Side-chain changes in a minibinder for rice LOG4

The target is LOG4, a probable cytokinin riboside 5'-monophosphate phosphoribohydrolase from rice (Oryza sativa subsp. japonica). Its site is a mostly helical surface with neighbouring loops, and the binder is a 70-residue protein with four helices.

Target sequence: MDANHDKVVESGSRGGRGPVRTICVFCGSRRGNRPSFSAAALDLGKQLVERELDLVYGGGSGGLMGLVSKTVHDGGRHVLGVIPSALLPEEVSGETLGEAKVVRDMHERKSEMAKHADAFIALPGGYGTIEELLEIIAWAQLGIHNKPVGLLNVDGYYNNLLSLFDKGVEEGFIDAAARNIFVLADNAGELLTKLTEAAAAAAAAVEGGDGDQVDGEATAAAAGLKRKRS

Starting binder sequence: MDIEKIIEKFYEQFTPSLRKIFDEAAEDEELLELFEERLEDPETEEEFVDLLLEVMVEYNFEQEKKRRRQ

Backbone model:
Amino acid sequence: MDANHDKVVESGSRGGRGPVRTICVFCGSRRGNRPSFSAAALDLGKQLVERELDLVYGGGSGGLMGLVSKTVHDGGRHVLGVIPSALLPEEVSGETLGEAKVVRDMHERKSEMAKHADAFIALPGGYGTIEELLEIIAWAQLGIHNKPVGLLNVDGYYNNLLSLFDKGVEEGFIDAAARNIFVLADNAGELLTKLTEAAAAAAAAVEGGDGDQVDGEATAAAAGLKRKRS
Amino acid sequence: MDIEKIIEKFYEQFTPSLRKIFDEAAEDEELLELFEERLEDPETEEEFVDLLLEVMVEYNFEQEKKRRRQ
């Protein structure tokens, strides 16, 4: 049980509009083969700066990771890179951008990134990016967090993944409600607007006291556990 | 490094939206001057294209801000 989860929720209620202050970005350590991938990473960085949002990411300097982190850092926002100790010599080869936090391994990297984030965005990437995205979606499904998740479908990169999810719904492996855990857009501005709206909707549901569940699973909240007696 | 050939190569890879941004940006004399100032003799094709995309994205972002204020 993470006491910081409750603390973060309470801290997020500073009375301001927009409880999202820090975005965790999952993205490729390479640029990929199309200029549109790099353009999207640069645009996301500009949008984060314009909206006064901070960044937490995997700490690498290459590929899309490097483009986003440099843009956000150069725009005067806080950047936190979370780096496994085994990768320190490889990833710290010169000037570091923003703050670096060293963790024990890849599992701690993901946990630490999620701890600092109010919302998540996946840009194009390989297996590591997709694994991170799927993990955070599964955590939301299980009620481990209720933070918004966004998928930036640049130039159709994620079309086949989305088709697989739709097949999962059709074949009964993914609940229809779970298919809607993440928001989707093809540009950063629209995606960030959808994330902000999702965070506001989640905050309003908690204040209303309805206790509605996004997934079919009861929350870890004591009230939900007490009522599940059958 | 043949800049014109590099630009032609990447323009062919651009989506219609990126081509539109490039075409608009290429007619902006202030932007062309800024690009030339920032072009510090890139060592690789990738460095050149990254700079080009940075300038294009920055231009488009600023143009969208102007449209919202009008």
């Amino acid at each position: 049980m993470d006491a910081n989860h409750d603390k973060v929720v309470e801290s997020g209620s500073r009375g301001g509009r927009g409880p999202v202050r820090t975005i965790c970005v999952f993205c490729g350590s390479r640029r990929g083969n199309r200029p549109s991938f790099s353009a999207a990473a640069l645009d996301l960085g500009k949008q984060l700066v314009e909206r006064e949002l901070d960044l937490v990411y995997g700490g690498g300097s290459g590929g899309l990771m490097g483009l986003v982190s440099k843009t956000v850092h150069d725009g005067g926002r806080h950047v936190l890179g979370v780096i496994p100790s085994a990768l320190l010599p490889e990833e710290v080869s010169g000037e570091t951008l923003g703050e670096a936090k060293v963790v024990r391994d890849m599992h701690e990297r993901k946990s630490e990134m999620a701890k600092h984030a109010d919302a998540f965005i996946a840009l194009p990437g390989g297996y590591g990016t997709i694994e991170e995205l799927l993990e955070i979606i599964a955590w939301a499904q299980l009620g481990i967090h209720n933070k918004p998740v966004g998928l930036l479908n640049v130039d159709g990169y994620y079309n086949n993944l989305l088709s697989l999810f739709d097949k999962g719904v059709e074949e009964g492996f993914i609940d229809a409600a779970a298919r809607n855990i993440f928001v989707l857009a093809d540009n950063a501005g629209e995606l960030l607007t959808k994330l902000t709206e999702a965070a506001a909707a989640a905050a309003a549901a908690v204040e209303g006291g309805d206790g509605d569940q996004v997934d079919g699973e009861a929350t870890a909240a004591a009230a939900g556990l007490k009522r599940k007696r059958s | 490094m043949d800049i014109e050939k590099i630009i032609e190569k990447f323009y062919e890879q651009f989506t219609p939206s990126l081509r539109k941004i490039f075409d608009e940006a290429a007619e902006d004399e202030e932007l062309l001057e800024l690009f030339e100032e920032r072009l510090e003799d890139p060592e690789t094709e990738e460095e050149f294209v990254d700079l080009l995309l940075e300038v294009m994205v920055e231009y488009n972002f600023e143009q969208e801000k102007k449209r919202r204020r009008q």

At the start, the binder's Gln13, Phe14, Leu18 and Leu53 gather around target Pro35. Along binder helix 4, Val57 rests on target Ala39, Leu42 and Asp43, while Phe61 lies against target Lys46, Gln47 and Glu50. Salt bridges join binder Glu46 and Asp50 to target Arg31, and binder Lys65 to target Glu50. Every structure and binding effect here is computed, and none is measured. All changes are to the binder, and each variant is built on, and compared with, the best design so far.

What happens when the starting design takes L18Y+E58D+K65N? The combination is predicted to be strongly deleterious. Beforehand, binder Leu18 in helix 2 touches target Pro35, Ser36 and Ala39, while Glu58 and Lys65 in helix 4 meet target Lys46 and Glu50, respectively. Afterwards the binder cannot be placed reliably. Tyrosine may be too bulky for the leucine's space, and the shorter side chains may lose reach, but these effects cannot be separated. The starting design stays.

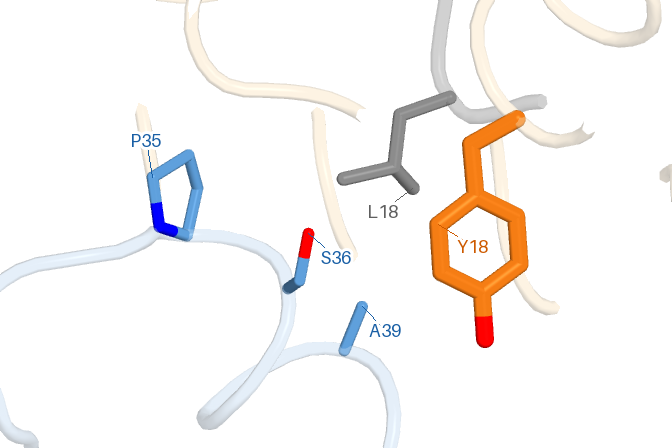
L18Y with target Pro35, Ser36 and Ala39, showing the old side chain in gray, the new one in orange and target residues in blue. The close-ups each come from a single predicted structure, whose polar contacts are dashed; the text counts only contacts that most of the models share.

How does S17K+E58H fare? This pair is predicted to be beneficial. Binder position 17, in helix 2, has no lasting contact with the target as serine or lysine. At position 58, histidine leans on target Lys46 as glutamate did and adds a hydrogen bond to it, and binder Phe10 also settles against target Pro35. A ring that can both pack and accept a hydrogen bond plausibly suits a lysine, though neither change can claim the gain alone. Both are carried forward.

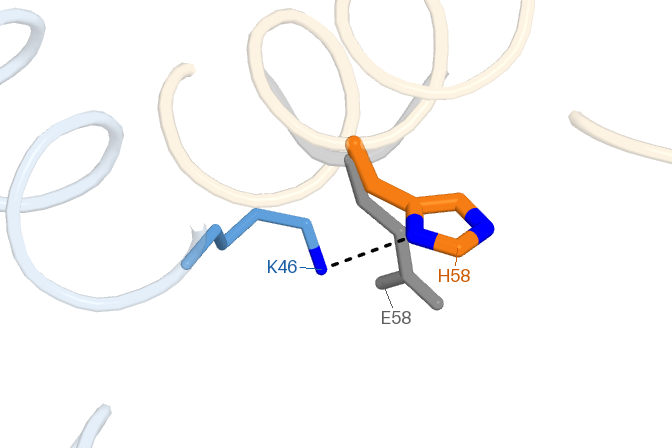
E58H beside target Lys46.

What would you expect from T15E+F61Y? A strongly deleterious effect is predicted, and neither change is kept. Binder Thr15, in a loop, only grazes target Ser36 and Asp155, and glutamate there brings a negative charge close to that aspartate. Binder Tyr61 still lies on target Lys46 and Glu50 and hydrogen bonds to the latter, but leaves Gln47. Binder His58 loses target Lys46 and binder Leu18 loses target Pro35, although Leu53 gains target Ser38. Charge repulsion and a shift to accommodate the new hydroxyl could both contribute.

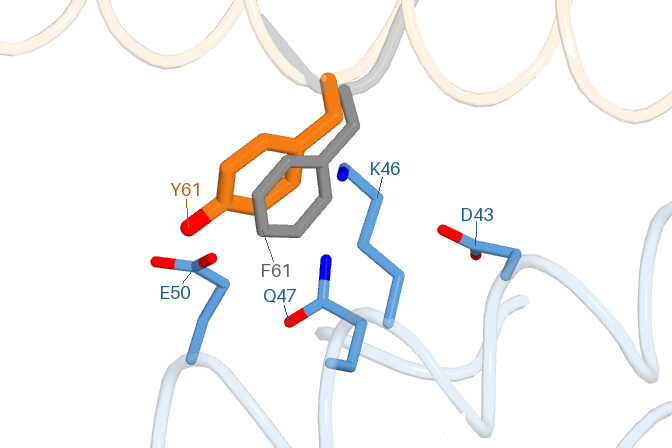
F61Y with target Asp43, Lys46, Gln47 and Glu50.

And what of F35L+F61R? It too is predicted to be strongly deleterious and is set aside. Binder Phe35, in helix 3, makes no stable target contact, whereas Phe61 covers target Lys46, Gln47 and Glu50. The variant has no trustworthy bound arrangement. Arginine might in principle pair with Glu50, but it removes an aromatic face and puts positive charge near Lys46, which may explain the result. An effect of Leu35 on the binder's fold is also possible.

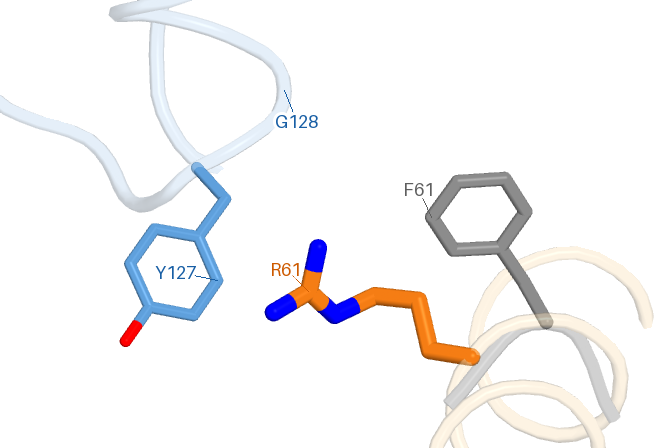
F61R with target Tyr127 and Gly128, the old binder superimposed on the new pose.

Does V49H, alone in helix 4, make a difference? It is predicted to be beneficial, and it joins the best design so far. Since this is a single change, the credit belongs to it. Yet neither valine nor the larger, more polar histidine holds a steady contact with the target, so the contacts do not explain the gain.

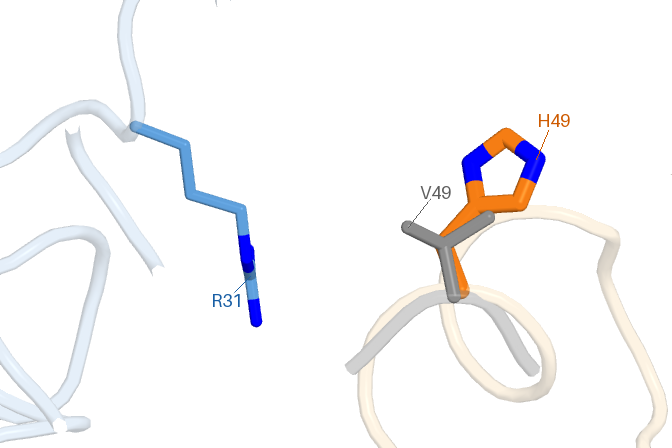
V49H with target Arg31.

What about its neighbour, with F48L? This change is predicted to be neutral and is not adopted here. Binder position 48 does not engage the target with either side chain, and a smaller hydrophobic residue appears to serve about as well as the ring.

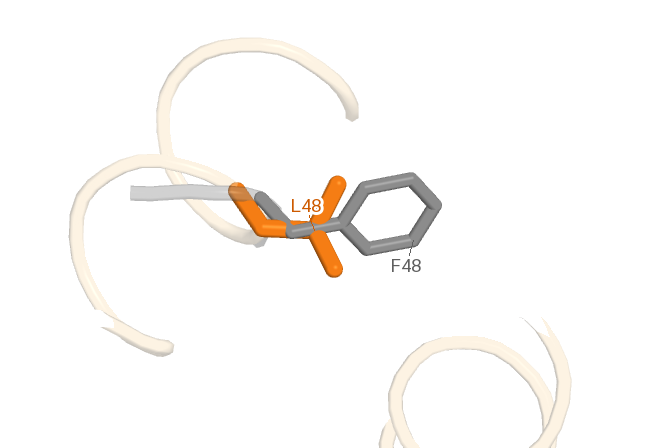
F48L, with no target residue near enough to draw.

What follows when D28N removes a charge from a binder loop? The prediction is again neutral, leaving the best design so far unchanged. Neither aspartate nor asparagine has a persistent target partner. Elsewhere, the salt bridge from binder Lys65 to target Glu50 disappears, which suggests that this particular pairing is dispensable.

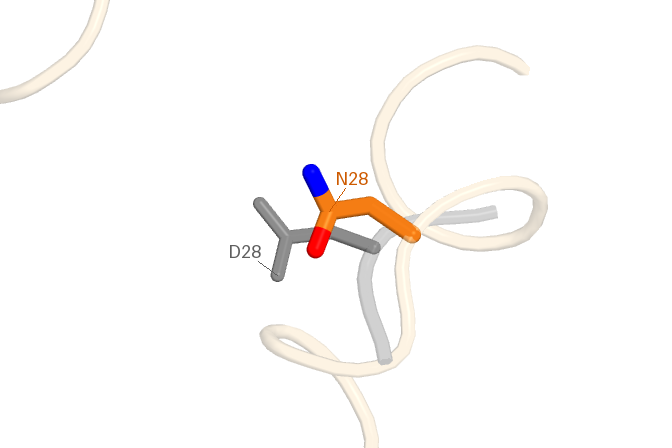
D28N, with no target residue within drawing range.

How does the same change behave within F10L+D28N+E54Y? The trio is predicted to be neutral and is not retained. In binder helix 1, Leu10 touches target Pro35 as phenylalanine did, and Asn28 still has no target partner. In helix 4, Tyr54 rests on target Leu42, which glutamate only brushed. Binder Asp50 also meets target Leu67, while binder Arg38 approaches the like charge of target Lys70. Added packing and repulsion may offset each other, or each may matter little.

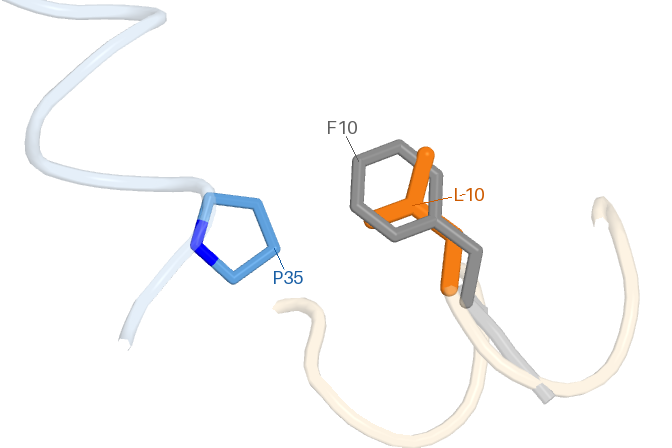
F10L beside target Pro35.

Where does L31A+F48L+E54Y land? It is predicted to be beneficial, and all three changes are carried forward. Binder positions 31, in helix 3, and 48 have no steady target contact before or after, and here Tyr54 merely skims target Leu42, much like glutamate. The contacts therefore offer no clear explanation. Because F48L and E54Y appear in earlier neutral variants, it is tempting to credit L31A, but it is not tested alone and the combination may be what counts.

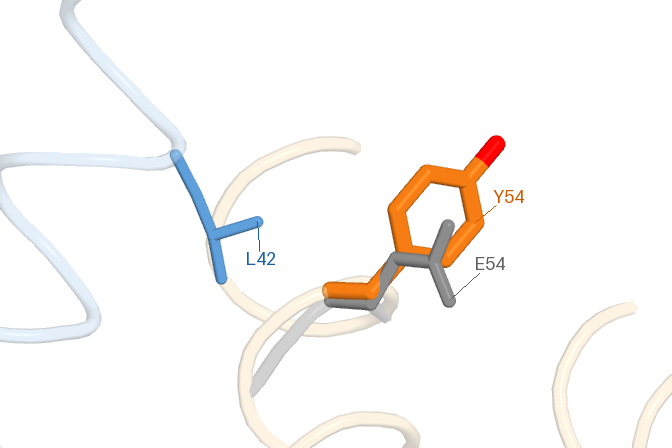
E54Y beside target Leu42.

What does F10I+F61R do to this design? The predicted effect is strongly deleterious, so the pair is dropped. Binder Phe10 had been touching target Pro35, and Phe61 the patch around target Lys46, and now no dependable placement emerges. Leucine at position 10 is tolerated in an earlier variant, so suspicion falls mainly on Arg61, although branched isoleucine need not behave like leucine.

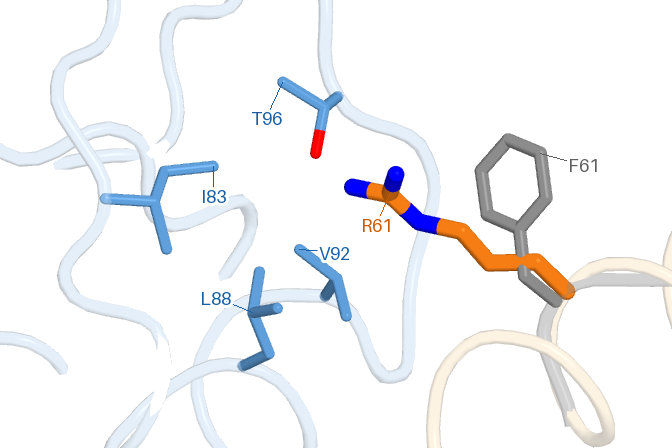
F61R with target Ile83, Leu88, Val92 and Thr96, the old binder overlaid on the new pose.

Suppose helix 4 takes L53I+H58D+F61R: what then? This variant is predicted to be strongly deleterious and goes no further. In the best design so far, binder Leu53 sits on target Pro35 and Ser38, His58 hydrogen bonds to target Lys46, and Phe61 lies over that lysine and its neighbours. With all three replaced, the binder's position is too uncertain to assign contacts. Arg61 is a recurring suspect, but much of the helix's contact face has changed with it.

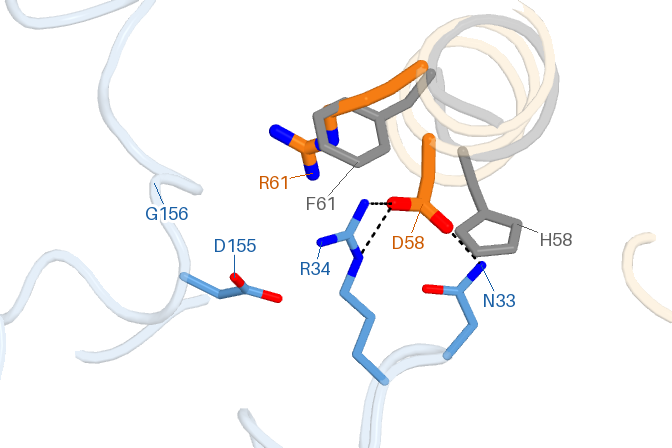
F61R and H58D with target Asn33, Arg34, Asp155 and Gly156, the old binder superimposed on the new pose.

How does the site respond to larger hydrophobic residues, in V57F+F61W? They are predicted to be strongly deleterious together and are not kept. Binder Val57 had fitted against target Ala39, Leu42 and Asp43, with Phe61 one turn along on target Lys46, Gln47 and Glu50. No convincing complex is modelled for the variant. One reasonable inference is that the extra bulk, at either position or both, holds the helices apart.

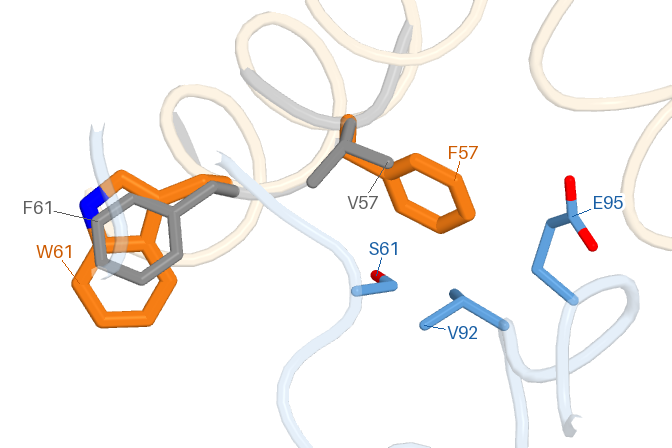
V57F and F61W with target Ser61, Val92 and Glu95, the old binder overlaid on the new pose.

What is your guess for I6V+L53I? This pair is also predicted to be strongly deleterious, and the best design so far stands. Binder position 6, in helix 1, has no stable target contact either way. Leu53 touches target Pro35 and Ser38, whereas Ile53 leaves the proline and lies on Ser38, Ala39 and Leu42. Binder Phe10 loses target Pro35 and binder Leu18 loses target Ala39, even as His49 gains packing and a hydrogen bond with target Arg31. Isoleucine branches nearer the backbone and may disturb the cluster around the proline, though Val6 could also loosen the binder's fold.

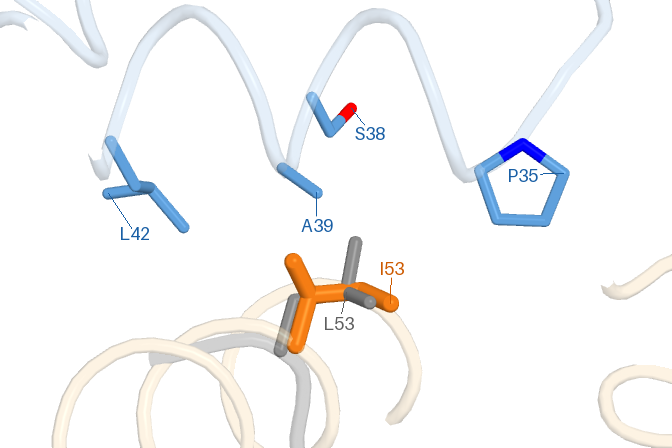
L53I with target Pro35, Ser38, Ala39 and Leu42.

How does E36L+H49V+H58D compare? It is predicted to be deleterious, though less severely, and is left behind. Binder positions 36, in helix 3, and 49 lack steady target contacts in both forms. Asp58 still touches target Lys46 and replaces histidine's hydrogen bond with a salt bridge, and binder Arg69 pairs with target Glu50. However, binder Phe10 and Leu18 again lose target Pro35 and Ala39, respectively. Undoing the favorable V49H may account for part of the decline, and the new salt bridges do not prevent it.

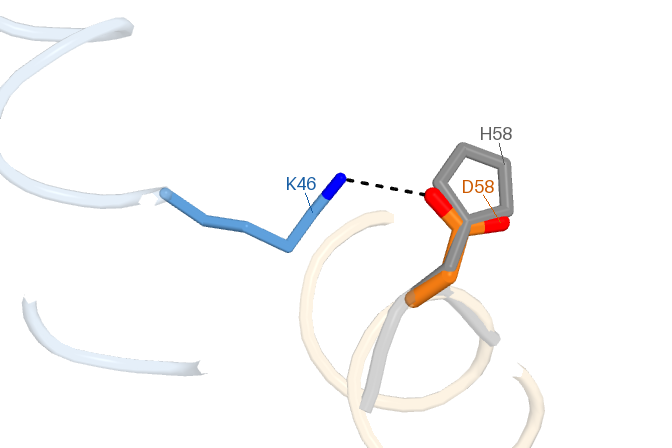
H58D beside target Lys46.

And if glutamate returns to position 58, in D2E+H58E? The outcome is predicted to be neutral, so nothing is carried forward. Binder position 2, in a loop, has no regular target partner with either acid. Glu58 forms a salt bridge with target Lys46 in place of histidine's packing and hydrogen bond. Binder Leu18, Glu46 and Leu53 lose packing against target Ala39, Arg31 and Pro35, respectively. The charge pair may compensate, and the result cautions against treating His58 as essential.

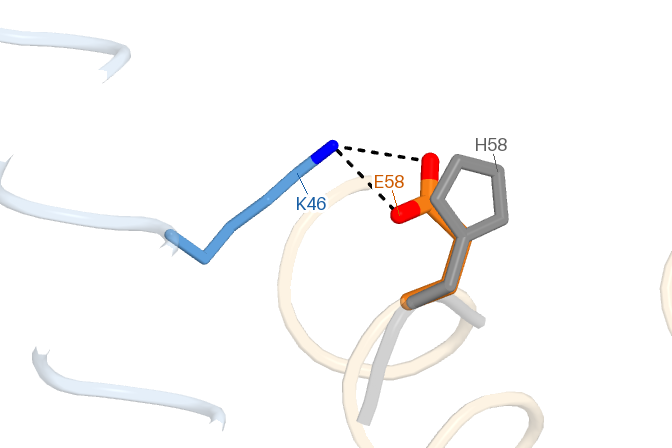
H58E beside target Lys46.

The best design overall carries S17K+L31A+F48L+V49H+E54Y+E58H. It is predicted to be far better than the start, and its interface is modelled with confidence.

Final binder sequence: MDIEKIIEKFYEQFTPKLRKIFDEAAEDEEALELFEERLEDPETEEELHDLLLYVMVHYNFEQEKKRRRQ

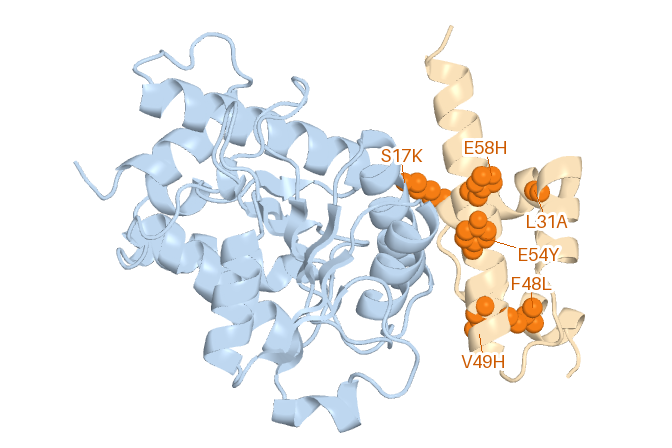
The final complex, with the target in pale blue, the binder in pale orange and side chains that differ from the start as orange spheres.

So what does this target want from a binder? The predictions favor a largely hydrophobic cluster around target Pro35, supplied by binder Phe10, Gln13, Phe14, Leu18 and Leu53. Along helix 4, they favor a compact Val57 against target Ala39, Leu42 and Asp43, and the plain aromatic ring of Phe61 across target Lys46, Gln47 and Glu50. Binder position 58 suits a polar partner for target Lys46, either histidine or glutamate. Salt bridges flank the packing, from binder Glu46 and Asp50 to target Arg31 and from binder Arg68 to target Glu50. Histidine is also favored over valine at binder position 49, for reasons the contacts leave open.

The predictions disfavor every variant that replaces binder Phe61, whether with tyrosine, tryptophan or arginine, as well as those with an aromatic residue at 18 or 57, isoleucine at 53, aspartate at 58, or glutamate at 15 near target Asp155. Each of these comes with other changes, so the individual warnings are inferences. Together they favor preserving the shapes that fit around target Pro35 and along the helix that follows it.